Client: How does an antibody grip a site where acidic and basic side chains lie among hydrophobic ones and exposed backbone? My target is the thiamine biosynthesis protein ThiS from Sterolibacterium.

Target: MIEFILNGEIQRREAAVSVAALLEEMALAGKRLAVEMDGRIVPKSQHDRTLVDAGSQLEIVVAVGGG

Starting Fv: VH: EVQLVESGGGLVKPGGSLKLSCAASGFTFSDYYMSWVRQTPEKRLEWVAMIYPDGSKKYYPDSVKGRFTISRDNAKNTLYLQMSSLRSEDTAMYYCARQMKISAFGYWGQGTLVTVSS VL: DIQMTQSPASQSASLGESVTITCLASQTDYDVVAWYQQKPGKSPQLLIYADDYLADGVPSRFSGSGSGTKFSFKISSLQAEDFVSYYCQQQDDDSWTFGGGTKLEIK

Here is the predicted structure of the unmutated complex.
């Protein structure tokens, strides 16, 4: 059981999850967005290999603009 | 009112050292990621250091890594930048900045000028 | 490192016109940018973060958008105080990269 913060709210999972898996859970896969973990942006190419573990602090912001 | 006030700038010769300070007020300093950002005489903006709220981790671009050290004293609400092995390309206005979410710099001080010349 | 190519370097316009400033990122890995205003002799001020979120107190005539590696910043209905400099900013794990700046001048 791990706990982390997402957009200011406590989340619980049985084990660490990847950023990509978390986005899929939220139906945000493929959306134009930014993921910040612990004060730094997680690049899109690293979403599938970046683990969200106990004590992580995430902000996810979906960009609404388009060119 | 959030205030960030930098000090410690001045004229220094190449190879010299200088320590900058940033006094913070108007917010809970220990809650925030803090950075130093510099502006060159050509008006280019360059990030040079970031430190975690508790001071546990620090990050630098390759251009200053090994020469600059960011630190903080949360009891004194003060951010520091220790600069060593200074080069002429380090000449810039140095700003203290408070990070907001999604890594944007929401609050900036007025800056302190560092001039590195023979 | 991500390179941010900001254009134009300078732009002339008249009061009441609209202008668009562009930043091109060298990679597609980062979907959002911030935009800053800098008045002469002052520090930068955040206007927009995460492409199109206005910072507190910023007038709605400022807007931003992004598509792929191209990010745009628009000022509608230019006012006298808007004729200053603007910067975009993007970040990765090893650097937070700013565009080279755009100076907006009154025609």
């Amino acid at each position: 059981m791990i706990e982390f913060i997402l957009n200011g709210e406590i989340q619980r999972r049985e084990a660490a999850v990847s950023v990509a898996a978390l986005l899929e859970e939220m139906a945000l896969a493929g959306k134009r967005l930014a993921v910040e973990m612990d004060g730094r942006i997680v690049p899109k190419s690293q979403h599938d290999r970046t683990l969200v573990d106990a004590g992580s602090q995430l902000e996810i912001v979906v960009a609404v603009g388009g060119g | 009112e959030v205030q960030l006030v930098e000090s410690g700038g001045g004229l220094v010769k190449p190879g010299g050292s200088l320590k900058l300070s940033c006094a913070a007020s108007g917010f809970t300093f220990s809650d925030y990621y803090m950075s130093w950002v510099r502006q060159t005489p050509e008006k280019r903006l360059e990030w040079v250091a970031m430190i975690y709220p508790d001071g546990s981790k620090k990050y630098y671009p390759d251009s200053v890594k090994g020469r600059f050290t960011i630190s903080r004293d949360n009891a004194k609400n003060t951010l520091y930048l220790q600069m060593s092995s200074l080069r002429s390309e380090d000449t810039a206005m140095y700003y203290c900045a408070r990070q907001m979410k999604i890594s944007a710099f929401g609050y900036w001080g007025q800056g302190t000028l560092v001039t590195v010349s023979s | 490192d991500i390179q941010m190519t900001q254009s134009p370097a300078s732009q002339s316009a008249s009061l009441g016109e609209s202008v668009t400033i562009t930043c091109l990122a060298s990679q597609t890995d980062y979907d959002v940018v911030a935009w800053y205003q800098q008045k002469p002799g002052k520090s930068p001020q955040l206007l927009i973060y995460a492409d199109d979120y206005l910072a507190d107190g910023v007038p709605s005539r400022f807007s931003g958008s992004g598509s792929g590696t191209k990010f745009s910043f628009k000022i509608s209905s230019l006012q006298a105080e808007d004729f200053v400099s603007y910067y975009c900013q993007q970040q990765d794990d090893d650097s937070w990269t700013f565009g080279g700046g755009t100076k907006l001048e009154i025609k």

Consultant: All structures and outcomes here are computed; no binder has been made or tested. HC and LC mark the antibody's heavy and light chains, each numbered sequentially. Unprefixed residues are the target's.

Client: LC Asp31, in CDR-L1, salt-bridges Lys44, and its backbone hydrogen-bonds to Arg32. Where does a mutant with phenylalanine in its place stand?

Consultant: About level with the start in predicted binding, so aspartate stays. Phenylalanine finds no lasting contact, suggesting those interactions are dispensable here.

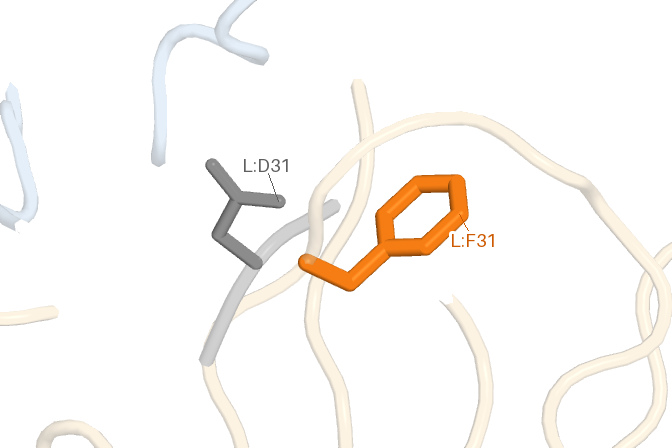
Phenylalanine (orange) in place of LC Asp31 (gray, overlaid on the new pose), with no target residue, otherwise blue, near enough to draw. Dashes in these pictures mark polar contacts in a single prediction; a bond that most other predictions lack is treated as absent in the text.

Client: LC Asp52, in CDR-L2, touches Val64 and hydrogen-bonds to the Val64 and Gly65 backbone. How does isoleucine in its place affect the favourability of binding?

Consultant: It is predicted to go up, making this the best design so far. Isoleucine rests against Ala63, and this nonpolar stretch probably suits a hydrophobic partner.

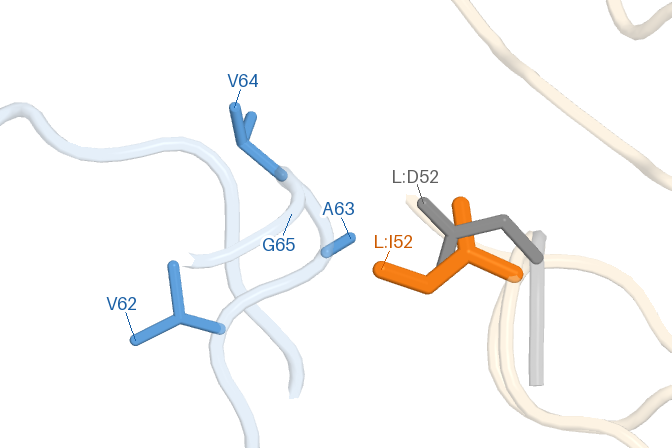
Isoleucine in place of LC Asp52, beside Val62, Ala63, Val64 and Gly65.

Client: HC Lys101, in CDR-H3, lies against Glu59. Arginine in its place: keep or toss?

Consultant: Either; modelled binding hardly changes, and lysine stays. Arginine also meets Glu59, so the two cations seem interchangeable.

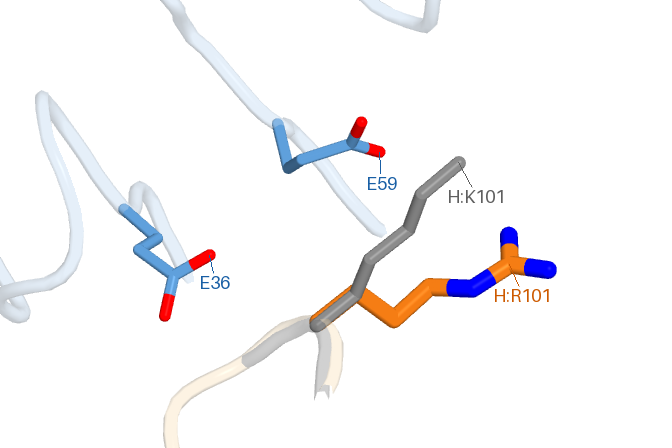
Arginine in place of HC Lys101, with Glu36 and Glu59.

Client: HC Tyr59 touches and hydrogen-bonds to Arg40; LC Gln91 touches Ile41 and bonds to its backbone. Tell me if phenylalanine and asparagine in their respective places compromise binding.

Consultant: They are predicted to strengthen it, and both carry forward. Each keeps its partner but loses the hydrogen bond. Arg40 gains a bond to HC Tyr52 and loses its salt bridge to LC Asp94. Neither mutation can be credited alone.

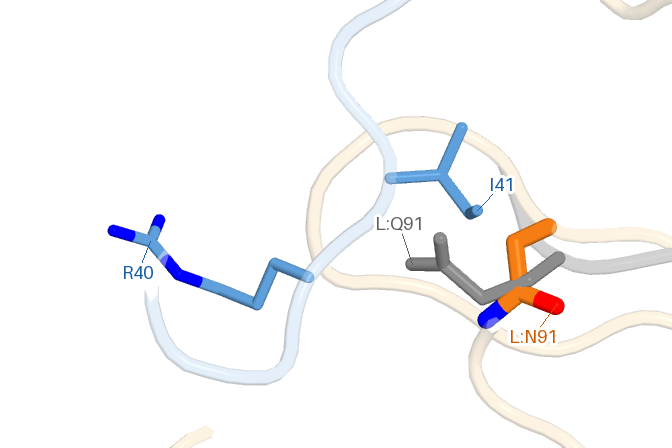
Asparagine in place of LC Gln91, with Arg40 and Ile41.

Client: LC Asp29 touches Pro43, pairs backbones with Lys44 and hydrogen-bonds to Ser45. Is leucine in its place a gain or a loss?

Consultant: A large predicted loss. The mutant has no reliable docked arrangement, perhaps because leucine's side chain cannot hydrogen-bond at the start of this helix.

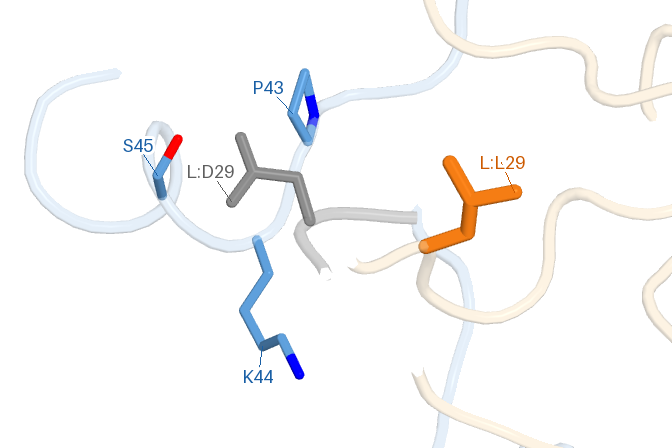
Leucine in place of LC Asp29, overlaid on the earlier pose beside Pro43, Lys44 and Ser45.

Client: HC Tyr33 lies against Asp38 and Gly39, hydrogen-bonding to their backbone. How does threonine in its place fare?

Consultant: Worse than the best design so far, by prediction. Threonine makes no persistent contact, probably being too short to reach the loop, and HC Gln99 loses its bond to Glu36.

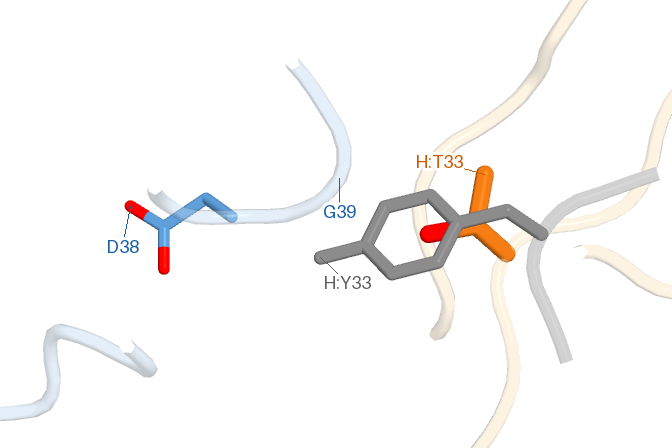
Threonine in place of HC Tyr33, with Asp38 and Gly39.

Client: LC Asp29 holds Pro43 through Ser45, and LC Asp51 salt-bridges Arg32. Where do tyrosine and phenylalanine in their respective places leave us?

Consultant: Far behind in predicted binding. Tyrosine keeps only Pro43, phenylalanine touches Arg32 and Ala63, and LC Asp31 loses its bond to Arg32. The rings apparently cannot replace the polar interactions, though the blame cannot be divided.

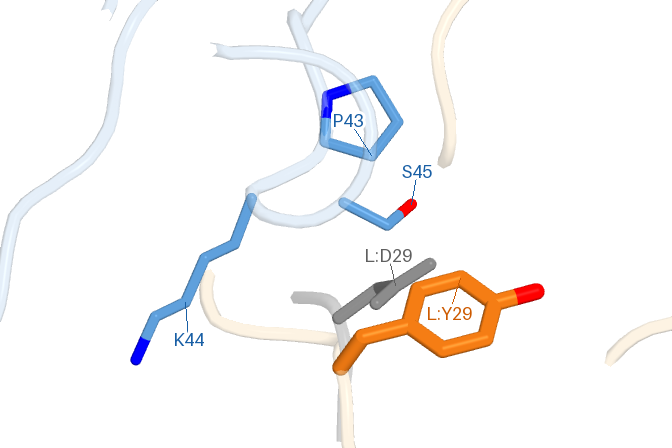
Tyrosine in place of LC Asp29, with Pro43, Lys44 and Ser45.

Client: HC Ser103 hydrogen-bonds to Glu36 and the Gly39 backbone and touches Ile41; HC Phe59 contacts Arg40. How does favourability respond to valine and tyrosine in their respective places?

Consultant: It drops sharply in the prediction. Tyrosine regains its Arg40 bond while HC Tyr52 loses its own. Valine touches Glu36, Arg40 and Ile41 without hydrogen bonds. The missing serine hydroxyl is a plausible cause, but is not isolated.

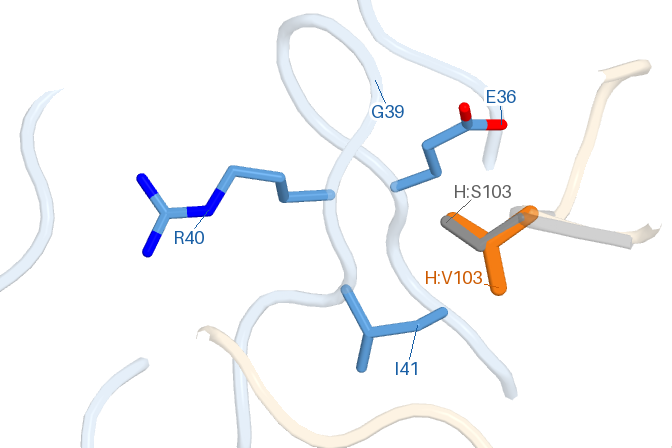
Valine in place of HC Ser103, with Glu36, Gly39, Arg40 and Ile41.

Client: Alanine in place of HC Phe59, the ring against Arg40: keep or toss?

Consultant: Toss; predicted binding worsens. Alanine only grazes Arg40, and HC Tyr52 loses its Asp38 bond. New LC bonds to Arg40 and Ile41 apparently cannot make up for the ring.

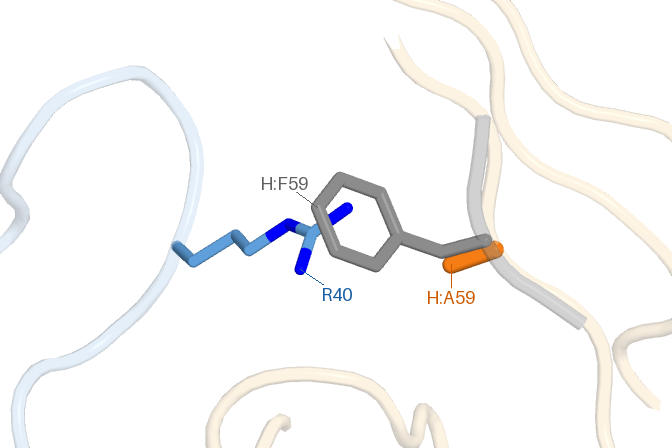
Alanine in place of HC Phe59, with Arg40.

Client: HC Ile102 touches Ala34, Glu59 and Val61, its backbone bonding to Glu36. LC Asp93 salt-bridges Arg40 and touches Pro43. Do asparagine and leucine in their respective places compromise binding?

Consultant: Yes, severely, according to the prediction, and no dependable pose emerges. Losing hydrophobic contact with the strands, the salt bridge, or both could be responsible.

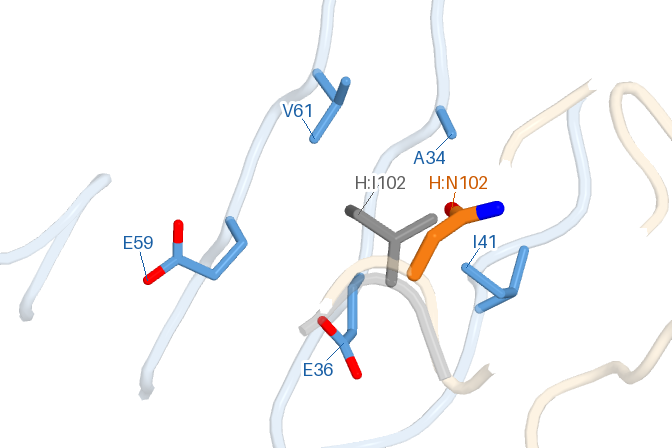
Asparagine in place of HC Ile102, with Ala34, Glu36, Ile41, Glu59 and Val61.

Client: LC Asp92, in CDR-L3, has no stable target contact. Is asparagine in its place a gain or a loss?

Consultant: A predicted gain, and it carries forward. Asparagine meets Pro43, while LC Asn91 and LC Asp93 gain bonds to the Ile41 backbone, although HC contacts with Glu36 and Ala34 are lost from Gln99 and Ile102 of that chain. Removing the charge may let the loop settle closer.

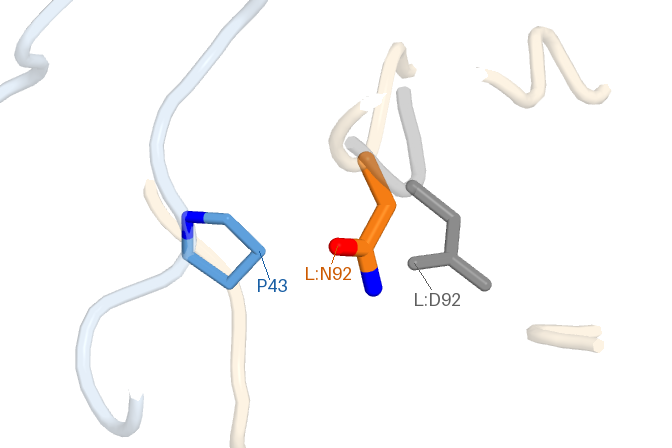
Asparagine in place of LC Asp92, with Pro43.

Client: LC Tyr30 now only brushes Lys44. How does histidine in its place fare?

Consultant: About equally in modelled binding, so tyrosine stays. Histidine skims Arg32 and Lys44, probably too lightly to matter.

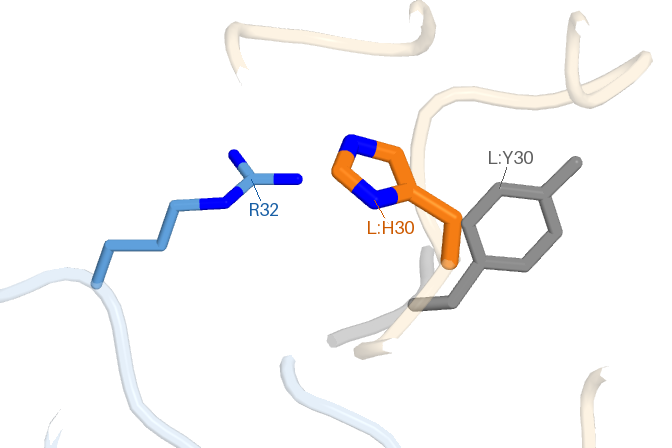
Histidine in place of LC Tyr30, with Arg32.

Client: LC Asp31 salt-bridges Lys44 and bonds to Arg32; LC Asp51 salt-bridges Arg32 and touches Ala63. Where does a mutant with asparagine and leucine in their respective places stand?

Consultant: Behind the best design so far, by prediction. Both salt bridges go, though asparagine adds a bond to the Leu33 backbone and leucine keeps Ala63. Since LC Asp31 tolerates phenylalanine, I suspect the lost Arg32 bridge, without proof.

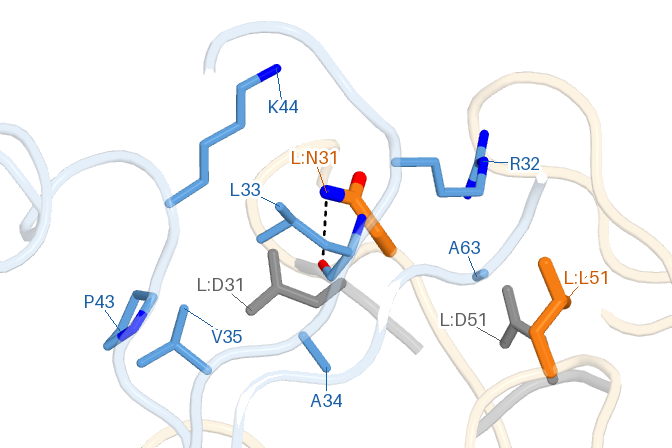
Asparagine and leucine in place of LC Asp31 and LC Asp51, with residues including Arg32, Leu33, Lys44 and Ala63.

Client: LC Ile52 rests against Ala63 and Val64. What does serine in its place do to favourability?

Consultant: It is predicted to go down. Serine bonds to the Val64 backbone, as the original aspartate does, again suggesting that nonpolar contact is worth more here.

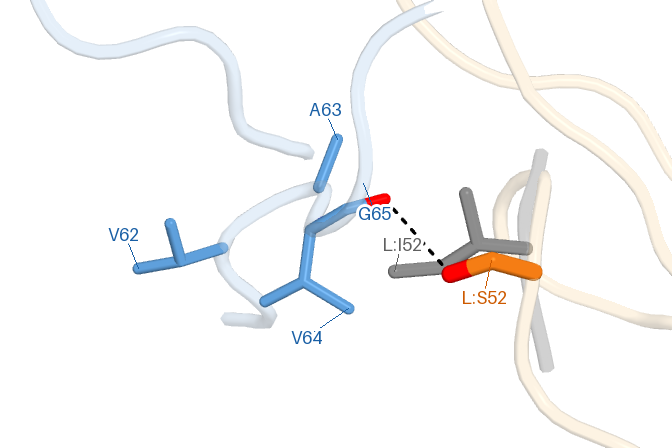
Serine in place of LC Ile52, with Val62, Ala63, Val64 and Gly65.

Client: Tryptophan in place of LC Tyr30, which scarcely reaches Lys44: keep or toss?

Consultant: Either; expected binding is similar, and tyrosine stays. Tryptophan lies against Arg32 and Lys44, and the contacts don't explain why that brings no benefit.

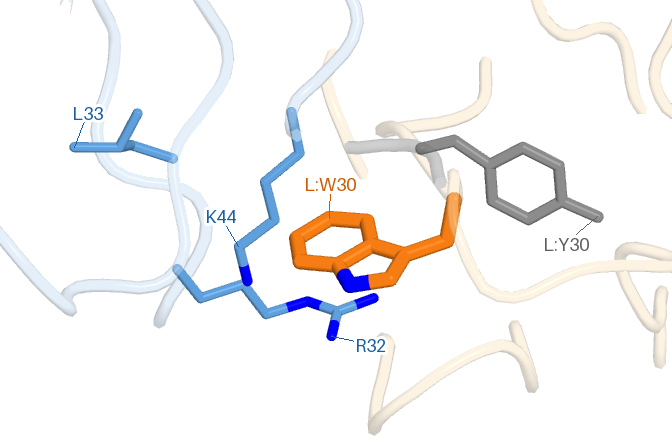
Tryptophan in place of LC Tyr30, with Arg32, Leu33 and Lys44.

Client: Which design is best overall?

Consultant: The one carrying HC Phe59, LC Ile52, LC Asn91 and LC Asn92. Its predicted binding is far better than the start's, with moderate confidence in the interface.

Final design: VH: EVQLVESGGGLVKPGGSLKLSCAASGFTFSDYYMSWVRQTPEKRLEWVAMIYPDGSKKFYPDSVKGRFTISRDNAKNTLYLQMSSLRSEDTAMYYCARQMKISAFGYWGQGTLVTVSS VL: DIQMTQSPASQSASLGESVTITCLASQTDYDVVAWYQQKPGKSPQLLIYADIYLADGVPSRFSGSGSGTKFSFKISSLQAEDFVSYYCQQNNDDSWTFGGGTKLEIK

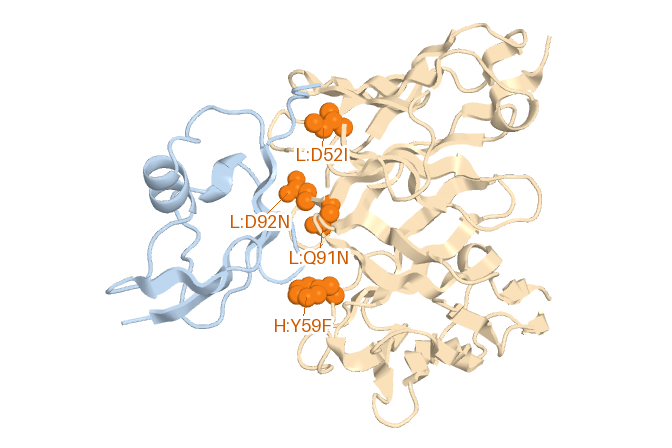
The final complex, target pale blue and binder pale orange, with mutated side chains as orange spheres.

Client: What does this target want from a binder?

Consultant: The predictions favour a hydrophobic side chain at LC 52 beside Ala63 and Val64, aromatic rings at HC 33 and HC 59 along the Asp38 to Arg40 loop, neutral asparagine at LC 92 by Pro43, and aspartate at LC 29 by Ser45. Paired mutations suggest, less firmly, keeping hydrophobic HC Ile102, small polar HC Ser103, and the acids LC Asp51 and LC Asp93 facing Arg32 and Arg40. LC 30, LC 31 and HC 101 appear tolerant. Avoid shrinking those HC rings, making LC 52 polar, or trading the polar anchors for hydrophobic bulk.